# Editing a nanobody against Thioalkalivibrio thioredoxin

The target was a thioredoxin from Thioalkalivibrio, and the site on it consisted mostly of loops, with a short stretch of helix.

Target sequence: MSQSSSADKPGASGDLPALDAGGFHHRLQEVPGAAVVLFTRRGCSACHAMGDALRRWQVEGDAPALFCVDAEVDTALVREFEVFHLPALFVFVDGEYHGPLQTPPRVPLLRQALQARLRLPPEEAP

Starting nanobody (VHH): QVQLQESGGGLVQAGGSLRLSCAASGTTFSDYDMGWYRQAPGKERELVAGITSDGWIIYADSVKSRFTISRDNAKNTVYLQMNSLKPEDTAVYYCAAKTWEGVFEEYWGQGTQVTVSS

A model of the two together, with the target as the first chain:
């Protein structure tokens, strides 16, 4: 199973590397191709379901690079991306914001949503 | 399907207060994360405040400490108390509802105008 670079902090779930405001943009610039970032918090059952789906996607072998942000800790990132609904998923391509994913927490649907998002032009970051 | 109805907008002098309401109908309100957005002429729409179904709250930096979001699930209503209003708060304010309970759903109200005169 592929892991992020050694500079990443462990994620809240242990399998998805965590990003914080200090390293967010720098780390994503190091990822060629697609990356998906999950905004999550403890005590959010839908967030846990999405995290579980993303971990299952990694096992299937065709997931993009995956990261998480703890929305209770990284409030600067939450405000930057205007997150009020959790879980939230955002796509980056070659380190540049591409757009949100809005999908059920199921691997086939995550795969389909990512492919559809990648066919669209990048959106302006919030 | 959910319908959102904003009310409480209007004209107010700088330093004044307004309370916006957004009443939801057509579904179980308690399952929704609720947000207030605003859009001034010539500007992009921006999130002002949000409150999740379980009570987690976020504010934009520009309104922190002046605005308060709250929800009353028994009345299916979310509120935005706006104090110490400034001319730069002038905008159309929109209510939004989002949920992920079985099906992703996103709904928007029609907006209510807030005008703050100097």
């Amino acid at each position: 199973m592929s892991q992020s670079s050694s500079a990443d902090k462990p994620g809240a779930s242990g399998d998805l590397p965590a990003l914080d405001a200090g390293g967010f943009h720098h780390r994503l610039q190091e990822v060629p191709g697609a990356a998906v970032v999950l905004f999550t918090r403890r005590g959010c059952s839908a967030c846990h379901a999405m995290g579980d789906a993303l971990r299952r996607w990694q096992v299937e072998g065709d997931a993009p690079a995956l990261f998480c942000v703890d929305a209770e800790v990284d409030t600067a990132l939450v405000r930057e991306f205007e997150v009020f609904h959790l879980p939230a998923l955002f796509v980056f391509v070659d380190g540049e914001y591409h757009g949100p994913l809005q999908t059920p927490p199921r691997v086939p649907l995550l795969r389909q949503a990512l492919q559809a998002r990648l066919r669209l032009p990048p959106e302006e970051a919030p | 399907q959910v319908q959102l109805q904003e009310s409480g907008g209007g004209l107010v002098q700088a330093g004044g207060s307004l309370r916006l309401s957004c009443a939801a109908s057509g579904t179980t309100f308690s399952d929704y994360d609720m947000g207030w957005y605003r859009q001034a002429p010539g500007k992009e729409r921006e999130l002002v405040a949000g409150i999740t179904s379980d009570g987690w709250i976020i504010y934009a930096d520009s309104v922190k400490s002046r605005f308060t979001i709250s929800r009353d699930n028994a009345k299916n209503t979310v509120y935005l108390q706006m104090n110490s209003l400034k001319p730069e708060d002038t905008a159309v304010y929109y209510c939004a509802a989002k949920t992920w309970e079985g099906v992703f759903e996103e709904y928007w109200g029609q907006g209510t105008q807030v005008t703050v005169s100097s």

The site included target loop residues Arg41, Glu82 through Pro87 and Gln102, along with helical Val78 and Arg79. Numbering is sequential along each chain and follows no antibody scheme. All structures and binding outcomes here were predicted by a model, not measured.

Each design was built on the template, the best design so far, and its edits were carried forward only if it improved on that template.

## Asp33 to Glu, Phe104 to Leu

This variant was expected to bind far more weakly than the starting nanobody. Binder Asp33 in CDR1 had touched target Phe84 and hydrogen-bonded to His85, while Phe104 in CDR3 lay against target Gln102. The longer glutamate may have misplaced that bond, but no reliable complex emerged to show it.

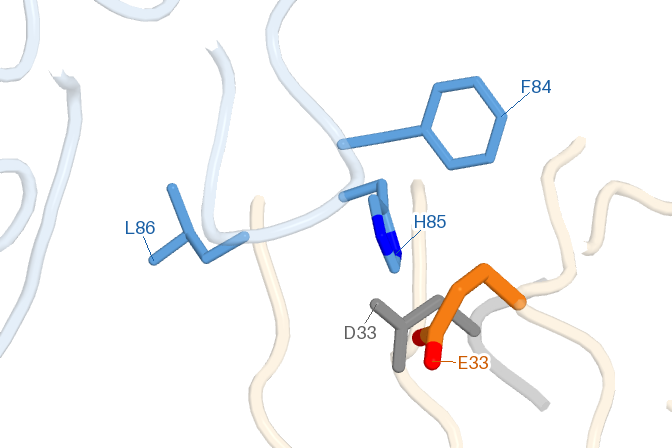
Asp33 to Glu, with the old side chain in gray, the new in orange, and target Phe84, His85 and Leu86 in blue. These views use one predicted model apiece and draw its polar contacts as dashes; the discussion ignores those that don't recur across predictions.

## Asp33 to Ser, Thr52 to Ser

Per the model, these edits probably enhanced recognition, and the design became the template. Ser33 kept the hydrogen bond to target His85, so that bond needed no charge, and Ser52 in CDR2 only grazed target Phe84. Binder Trp56 gained contact with target Val83 and binder Trp100 with His85, while binder Ile58 left target Arg79. The smaller side chains may have let the loops settle closer.

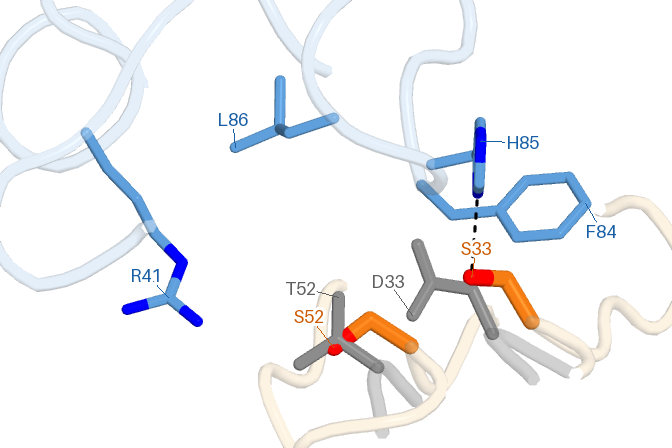
Asp33 to Ser and Thr52 to Ser beside target Arg41, Phe84 and His85.

## Gly35 to Ser, Asp54 to Gln, Trp56 to Phe

After these edits, predicted affinity was far lower. In CDR2, Asp54 had formed a salt bridge with target Arg41, and Trp56 had spread across target Arg41, Ala71, Val78, Val83, Phe84 and Leu86. Losing the charge and shrinking the ring were both plausible costs, though the new arrangement was uncertain.

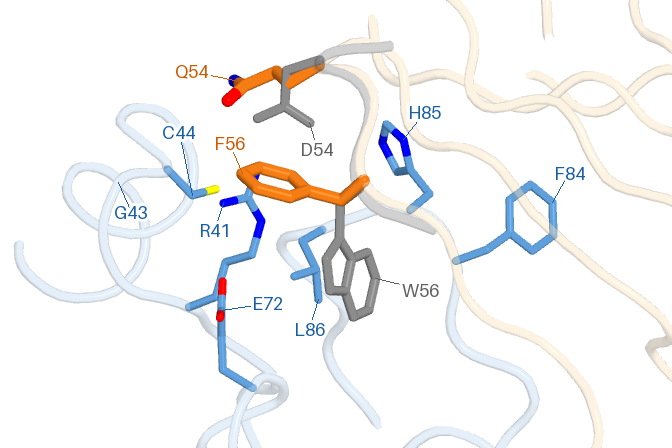
Trp56 to Phe and Asp54 to Gln, overlaid on the template's pose near target Arg41, Phe84 and Leu86.

## Ser33 to Glu, Tyr59 to Leu, Lys98 to Glu

Binding was expected to be much weaker than the template's, and the model could not place the binder reliably. Ser33 and Lys98 had both rested against target Phe84 and His85, whereas Tyr59 only brushed target Arg79. Two carboxylates beside one hydrophobic ring may have been costly to bury.

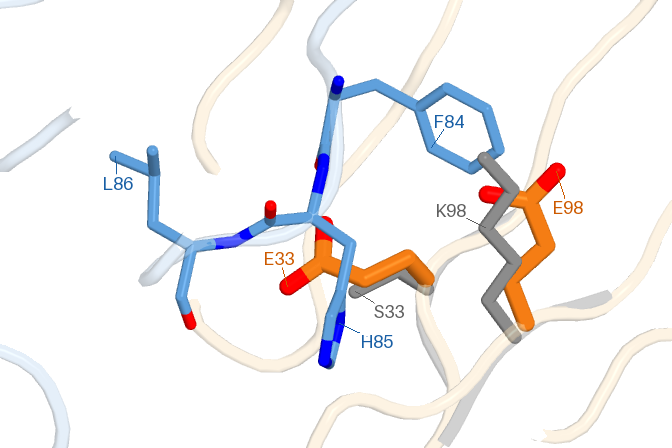
Lys98 to Glu and Ser33 to Glu, overlaid on the template's pose near target Phe84 and His85.

## Ile58 to Thr, Trp100 to Asp, Phe104 to His

The model indicated that this trio probably improved recognition, and all three edits entered the template. Trp100 had lain across target His85, Gln102, Thr103 and Pro104, whereas Asp100 hydrogen-bonded to His85. Binder position 58 switched from target Val78 to Phe84, and His104 retained the contact with target Gln102. A directed polar bond may have suited this spot better than broad packing, although no edit was tested alone.

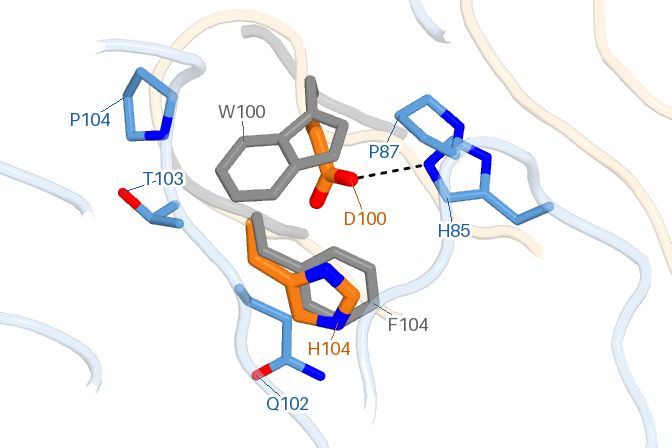
Trp100 to Asp and Phe104 to His beside target His85, Gln102, Thr103 and Pro104.

## Gly35 to Lys, Gly50 to Lys, Lys98 to Arg

Computed affinity fell sharply after these edits, leaving no dependable complex. Both glycines had sat at the edge of target Phe84, and Lys98 had pressed against it. Long, charged replacements probably crowded the space for that ring.

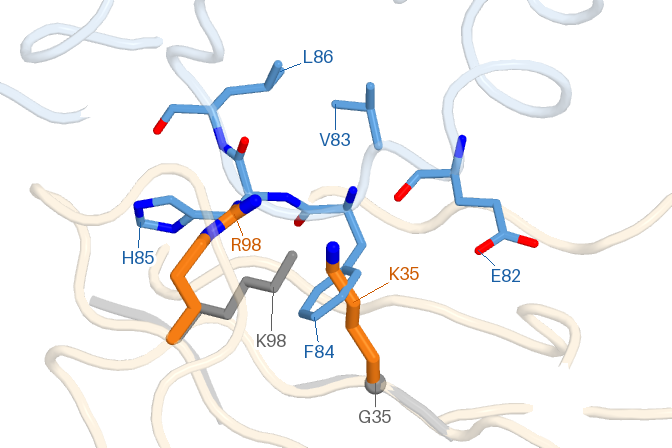
Lys98 to Arg and Gly35 to Lys, overlaid on the template's pose near target Glu82, Phe84 and His85.

## Ser53 to Asn, Glu105 to Lys

This design was expected to bind more strongly than the template, and replaced it. Glu105 had lacked a steady partner, but Lys105 reached target Gln102, taking over from binder His104. Binder Asp100 also added packing against target His85. Position 53 made no lasting contact before or after, so the visible changes lay in CDR3, though Asn53 could have helped indirectly.

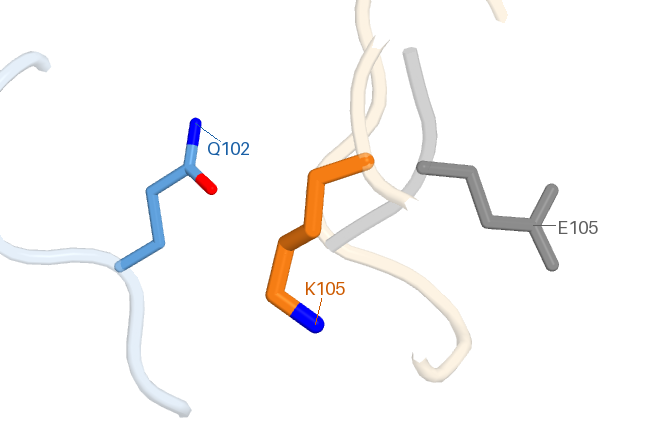
Glu105 to Lys beside target Gln102.

## Ser52 to Ile, Asp54 to Ser

According to the model, this pair probably impaired recognition severely, and the binder's placement became uncertain. Ser54 could not preserve the salt bridge to target Arg41, and branched Ile52 may have crowded target Phe84, which serine had only skimmed.

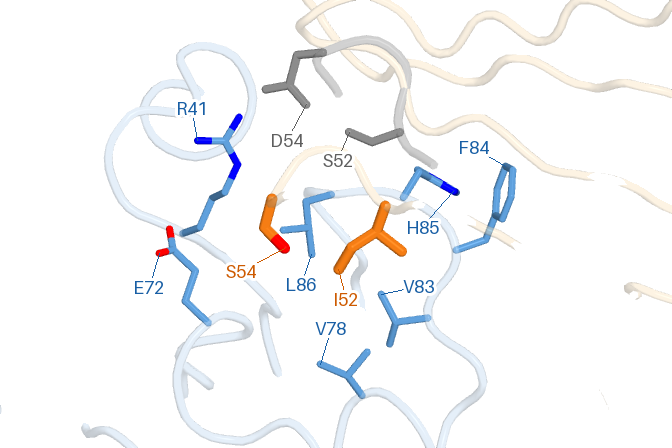
Ser52 to Ile and Asp54 to Ser beside target Arg41 and Phe84.

## Ser33 to Asn, Asp100 to Tyr

With these edits, predicted affinity was much lower and no trustworthy complex formed. Both original residues had hydrogen-bonded to target His85, so disturbing them together may have released it. Bulk at position 100 was an incomplete explanation, since earlier templates had accommodated tryptophan there.

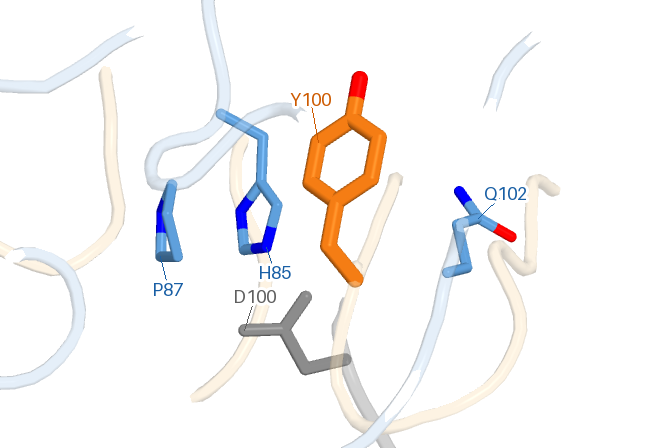
Asp100 to Tyr, overlaid on the template's pose near target His85, Pro87 and Gln102.

## Trp56 to Phe, Thr58 to Ile, Asp100 to Phe

Far weaker binding was expected for this variant, whose contacts could not be resolved. Phe100 lacked the polar group that had bonded to target His85, and Phe56 offered less surface to the patch around target Val78 and Leu86. Ile58 had been tolerated earlier, making it the less likely cause.

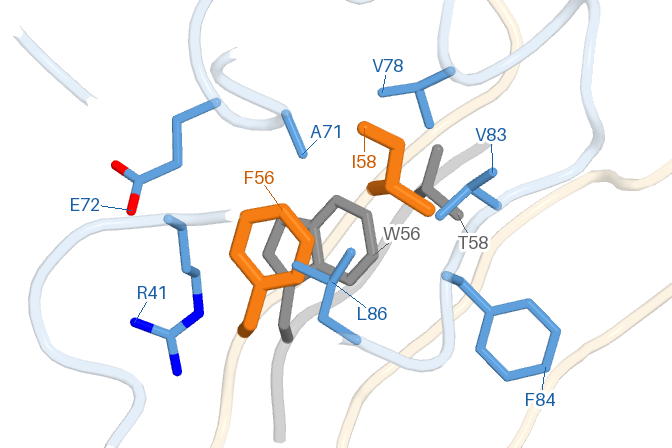
Trp56 to Phe and Thr58 to Ile beside target Val78, Phe84 and Leu86.

## Ser33 to Gly, Ala96 to Met

In the model, these edits probably impaired recognition. Gly33 lost the hydrogen bond to target His85, and binder Asp100 stopped packing against that residue. Met96 reached target Phe84, where alanine had made no steady contact, but this apparently did not repay the loss of the serine hydroxyl.

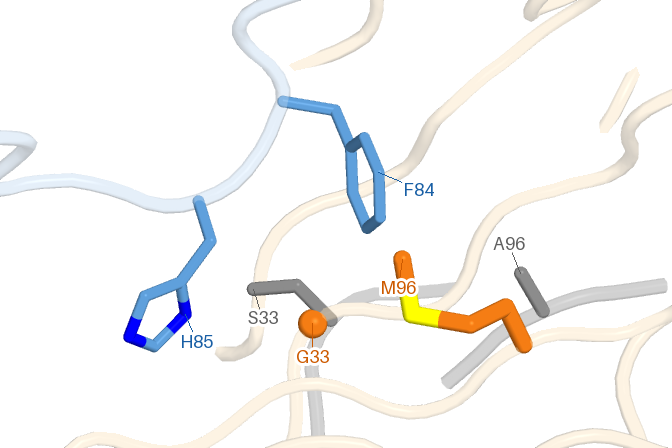
Ser33 to Gly and Ala96 to Met beside target Phe84 and His85.

## Gly35 to Leu, Thr99 to Glu

Modelled affinity dropped steeply with this pair, and the binder found no convincing position. Gly35 had only fringed target Phe84, as Thr99 had target His85. Light contact does not guarantee spare room, and leucine may have obstructed the ring, though the added charge could also have mattered.

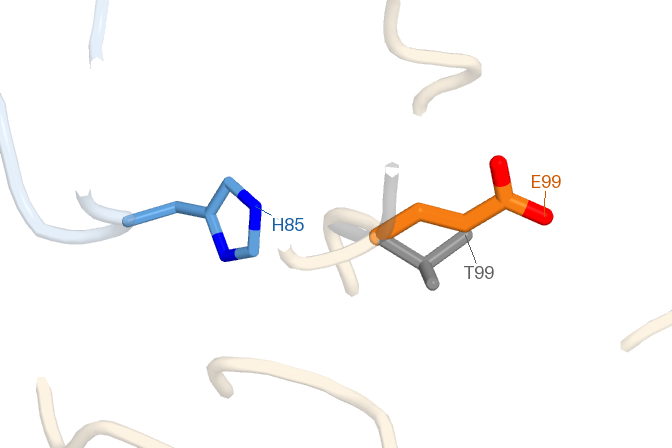
Thr99 to Glu, overlaid on the template's pose near target His85.

## Tyr59 to Val, Lys105 to Arg

Binding was expected to be about on par with that of the template, which stayed in place. Val59 brushed target Arg79 much as tyrosine had. Arg105 let go of target Gln102, but binder His104 resumed that contact, perhaps compensating. Binder Asp100 lost its packing against target His85 without an evident net cost.

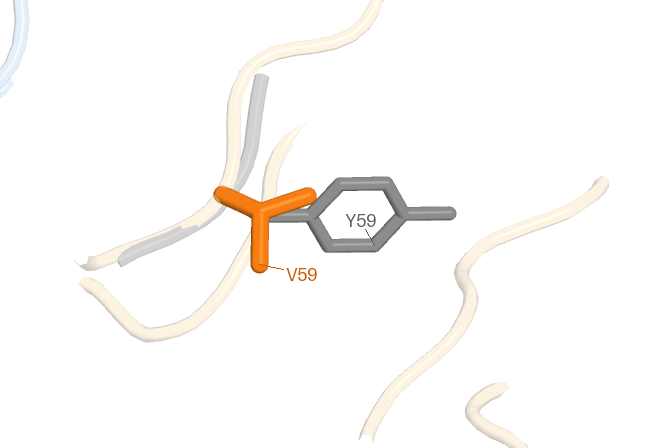
Tyr59 to Val, with no target residue close enough to be drawn.

## Ser52 to Thr, Asp100 to Pro

The model suggested that these edits greatly harmed recognition. Pro100 gave up the hydrogen bond to target His85 and merely grazed Leu86, while Thr52 remained marginal. Binder Trp56 lost target Val83 and Phe84, and binder Lys105 lost Gln102. Proline may have reshaped CDR3, and the extra methyl of Thr52 may have nudged Trp56.

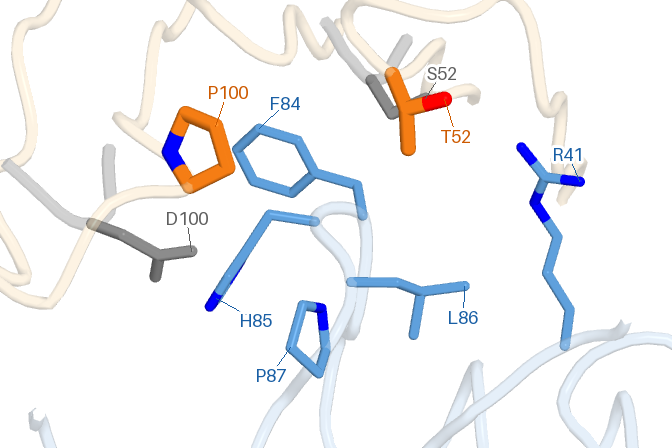
Asp100 to Pro and Ser52 to Thr beside target Phe84, His85 and Leu86.

## Ser33 to Val, Lys105 to Ser

After this pair, computed affinity was far lower, with no reliable binding geometry. Valine had no hydroxyl for target His85, and Ser105 was probably too short to reach target Gln102. Since losing the Lys105 contact had been tolerated before, Val33 was the likelier cause.

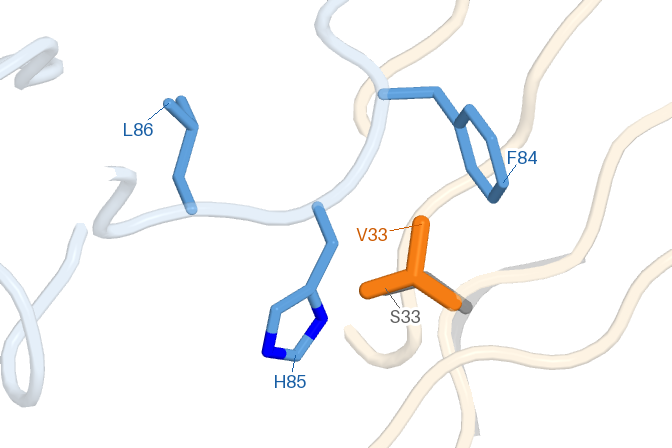
Ser33 to Val, overlaid on the template's pose near target Phe84 and His85.

## Gly35 to Tyr, Trp56 to His, Thr58 to Val

Expected binding was much weaker than the template's, and the interface was left undefined. Smaller, more polar His56 probably covered the largely hydrophobic target patch poorly. Tyr35 added bulk near target Phe84, and Val58 removed a hydroxyl beside the same ring, so the effects could not be separated.

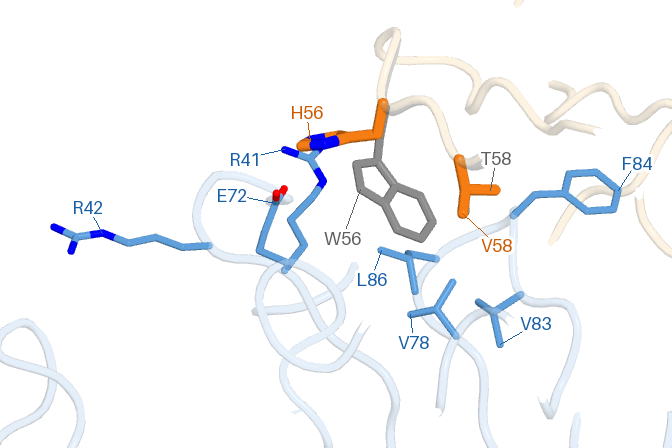
Trp56 to His and Thr58 to Val, overlaid on the template's pose near target Val78, Val83 and Phe84.

## Asp54 to Trp, Lys105 to His

Per the model, recognition probably suffered badly. The salt bridge vanished and the binder shifted, with Trp54 lying against target Arg41, Ala71, Val78 and Leu86. Binder Trp54 and Ser52 both hydrogen-bonded to the backbone of target Phe84. However, framework Tyr37 and Leu47 lost target Phe84 and Glu82, respectively, and His105 did not hold target Gln102. The new contacts apparently could not replace those surrendered.

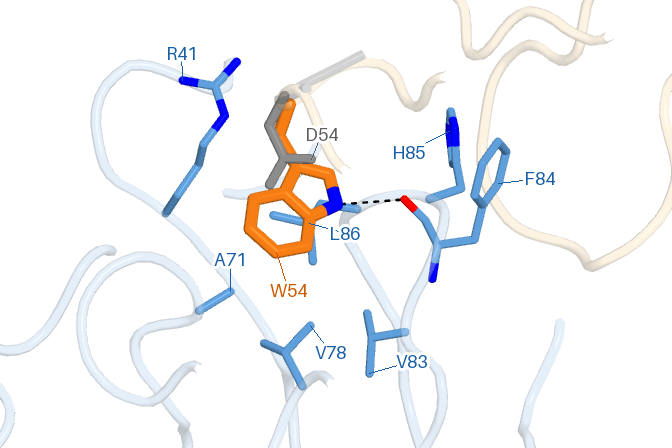
Asp54 to Trp, with the template overlaid on the new pose, near target Arg41, Val78 and Phe84.

## Ser33 to Asp, Lys98 to Ala

Predicted affinity was far lower after these edits. Both positions still touched target Phe84 and His85, the hydrogen bond from position 33 survived, and target Gln102 passed from binder Lys105 to His104. These contacts did not explain the drop. Possibly, removing Lys98 left the negative charges of binder Asp33 and Asp100 unbalanced.

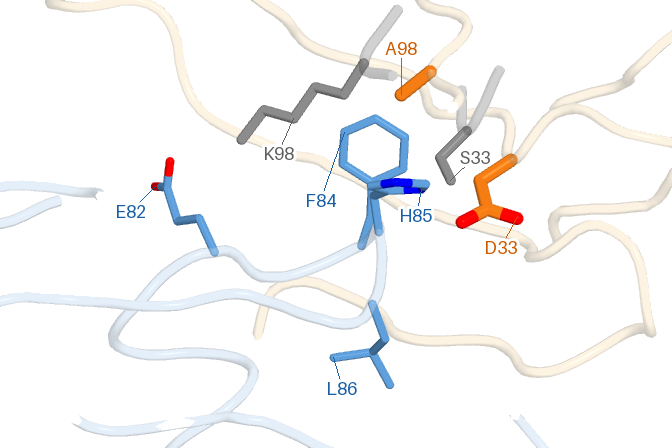
Ser33 to Asp and Lys98 to Ala beside target Glu82, Phe84 and His85.

## What this target wanted from a binder

The best design combined Asp33 to Ser, Thr52 to Ser, Ser53 to Asn, Ile58 to Thr, Trp100 to Asp, Phe104 to His and Glu105 to Lys. It was predicted to bind far better than the starting nanobody, through a confidently modelled interface.

Final nanobody: QVQLQESGGGLVQAGGSLRLSCAASGTTFSDYSMGWYRQAPGKERELVAGISNDGWITYADSVKSRFTISRDNAKNTVYLQMNSLKPEDTAVYYCAAKTDEGVHKEYWGQGTQVTVSS

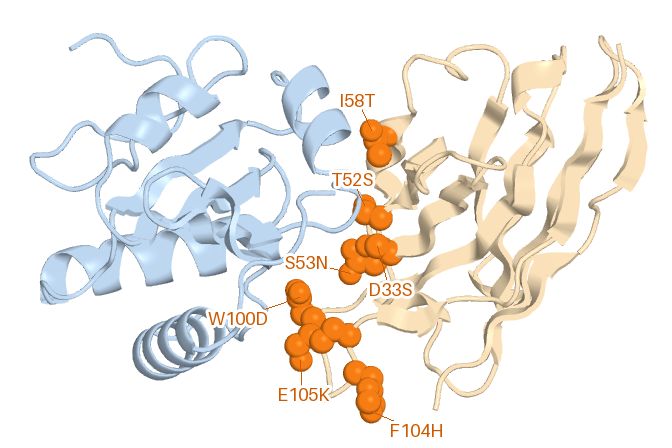
The final complex, with the target in pale blue, the binder in pale orange and the changed side chains as orange spheres.

The predictions favored a binder organized around target Phe84 and His85. Binder Tyr37, Leu47, Thr58 and Lys98 surrounded the phenyl ring, while short, polar Ser33 and Asp100 hydrogen-bonded to the histidine. A large aromatic, Trp56, covered the neighboring hydrophobic patch, and acidic Asp54 and Asp61 paired with target Arg41 and Arg79. Target Gln102 accepted contact from either binder position 104 or 105.

The predictions disfavored designs that added a side chain at binder Gly35, shrank Trp56, replaced Asp54 or Lys98, or gave up a hydrogen bond to target His85. Because edits always came in groups, each of these preferences remained an inference from combined changes.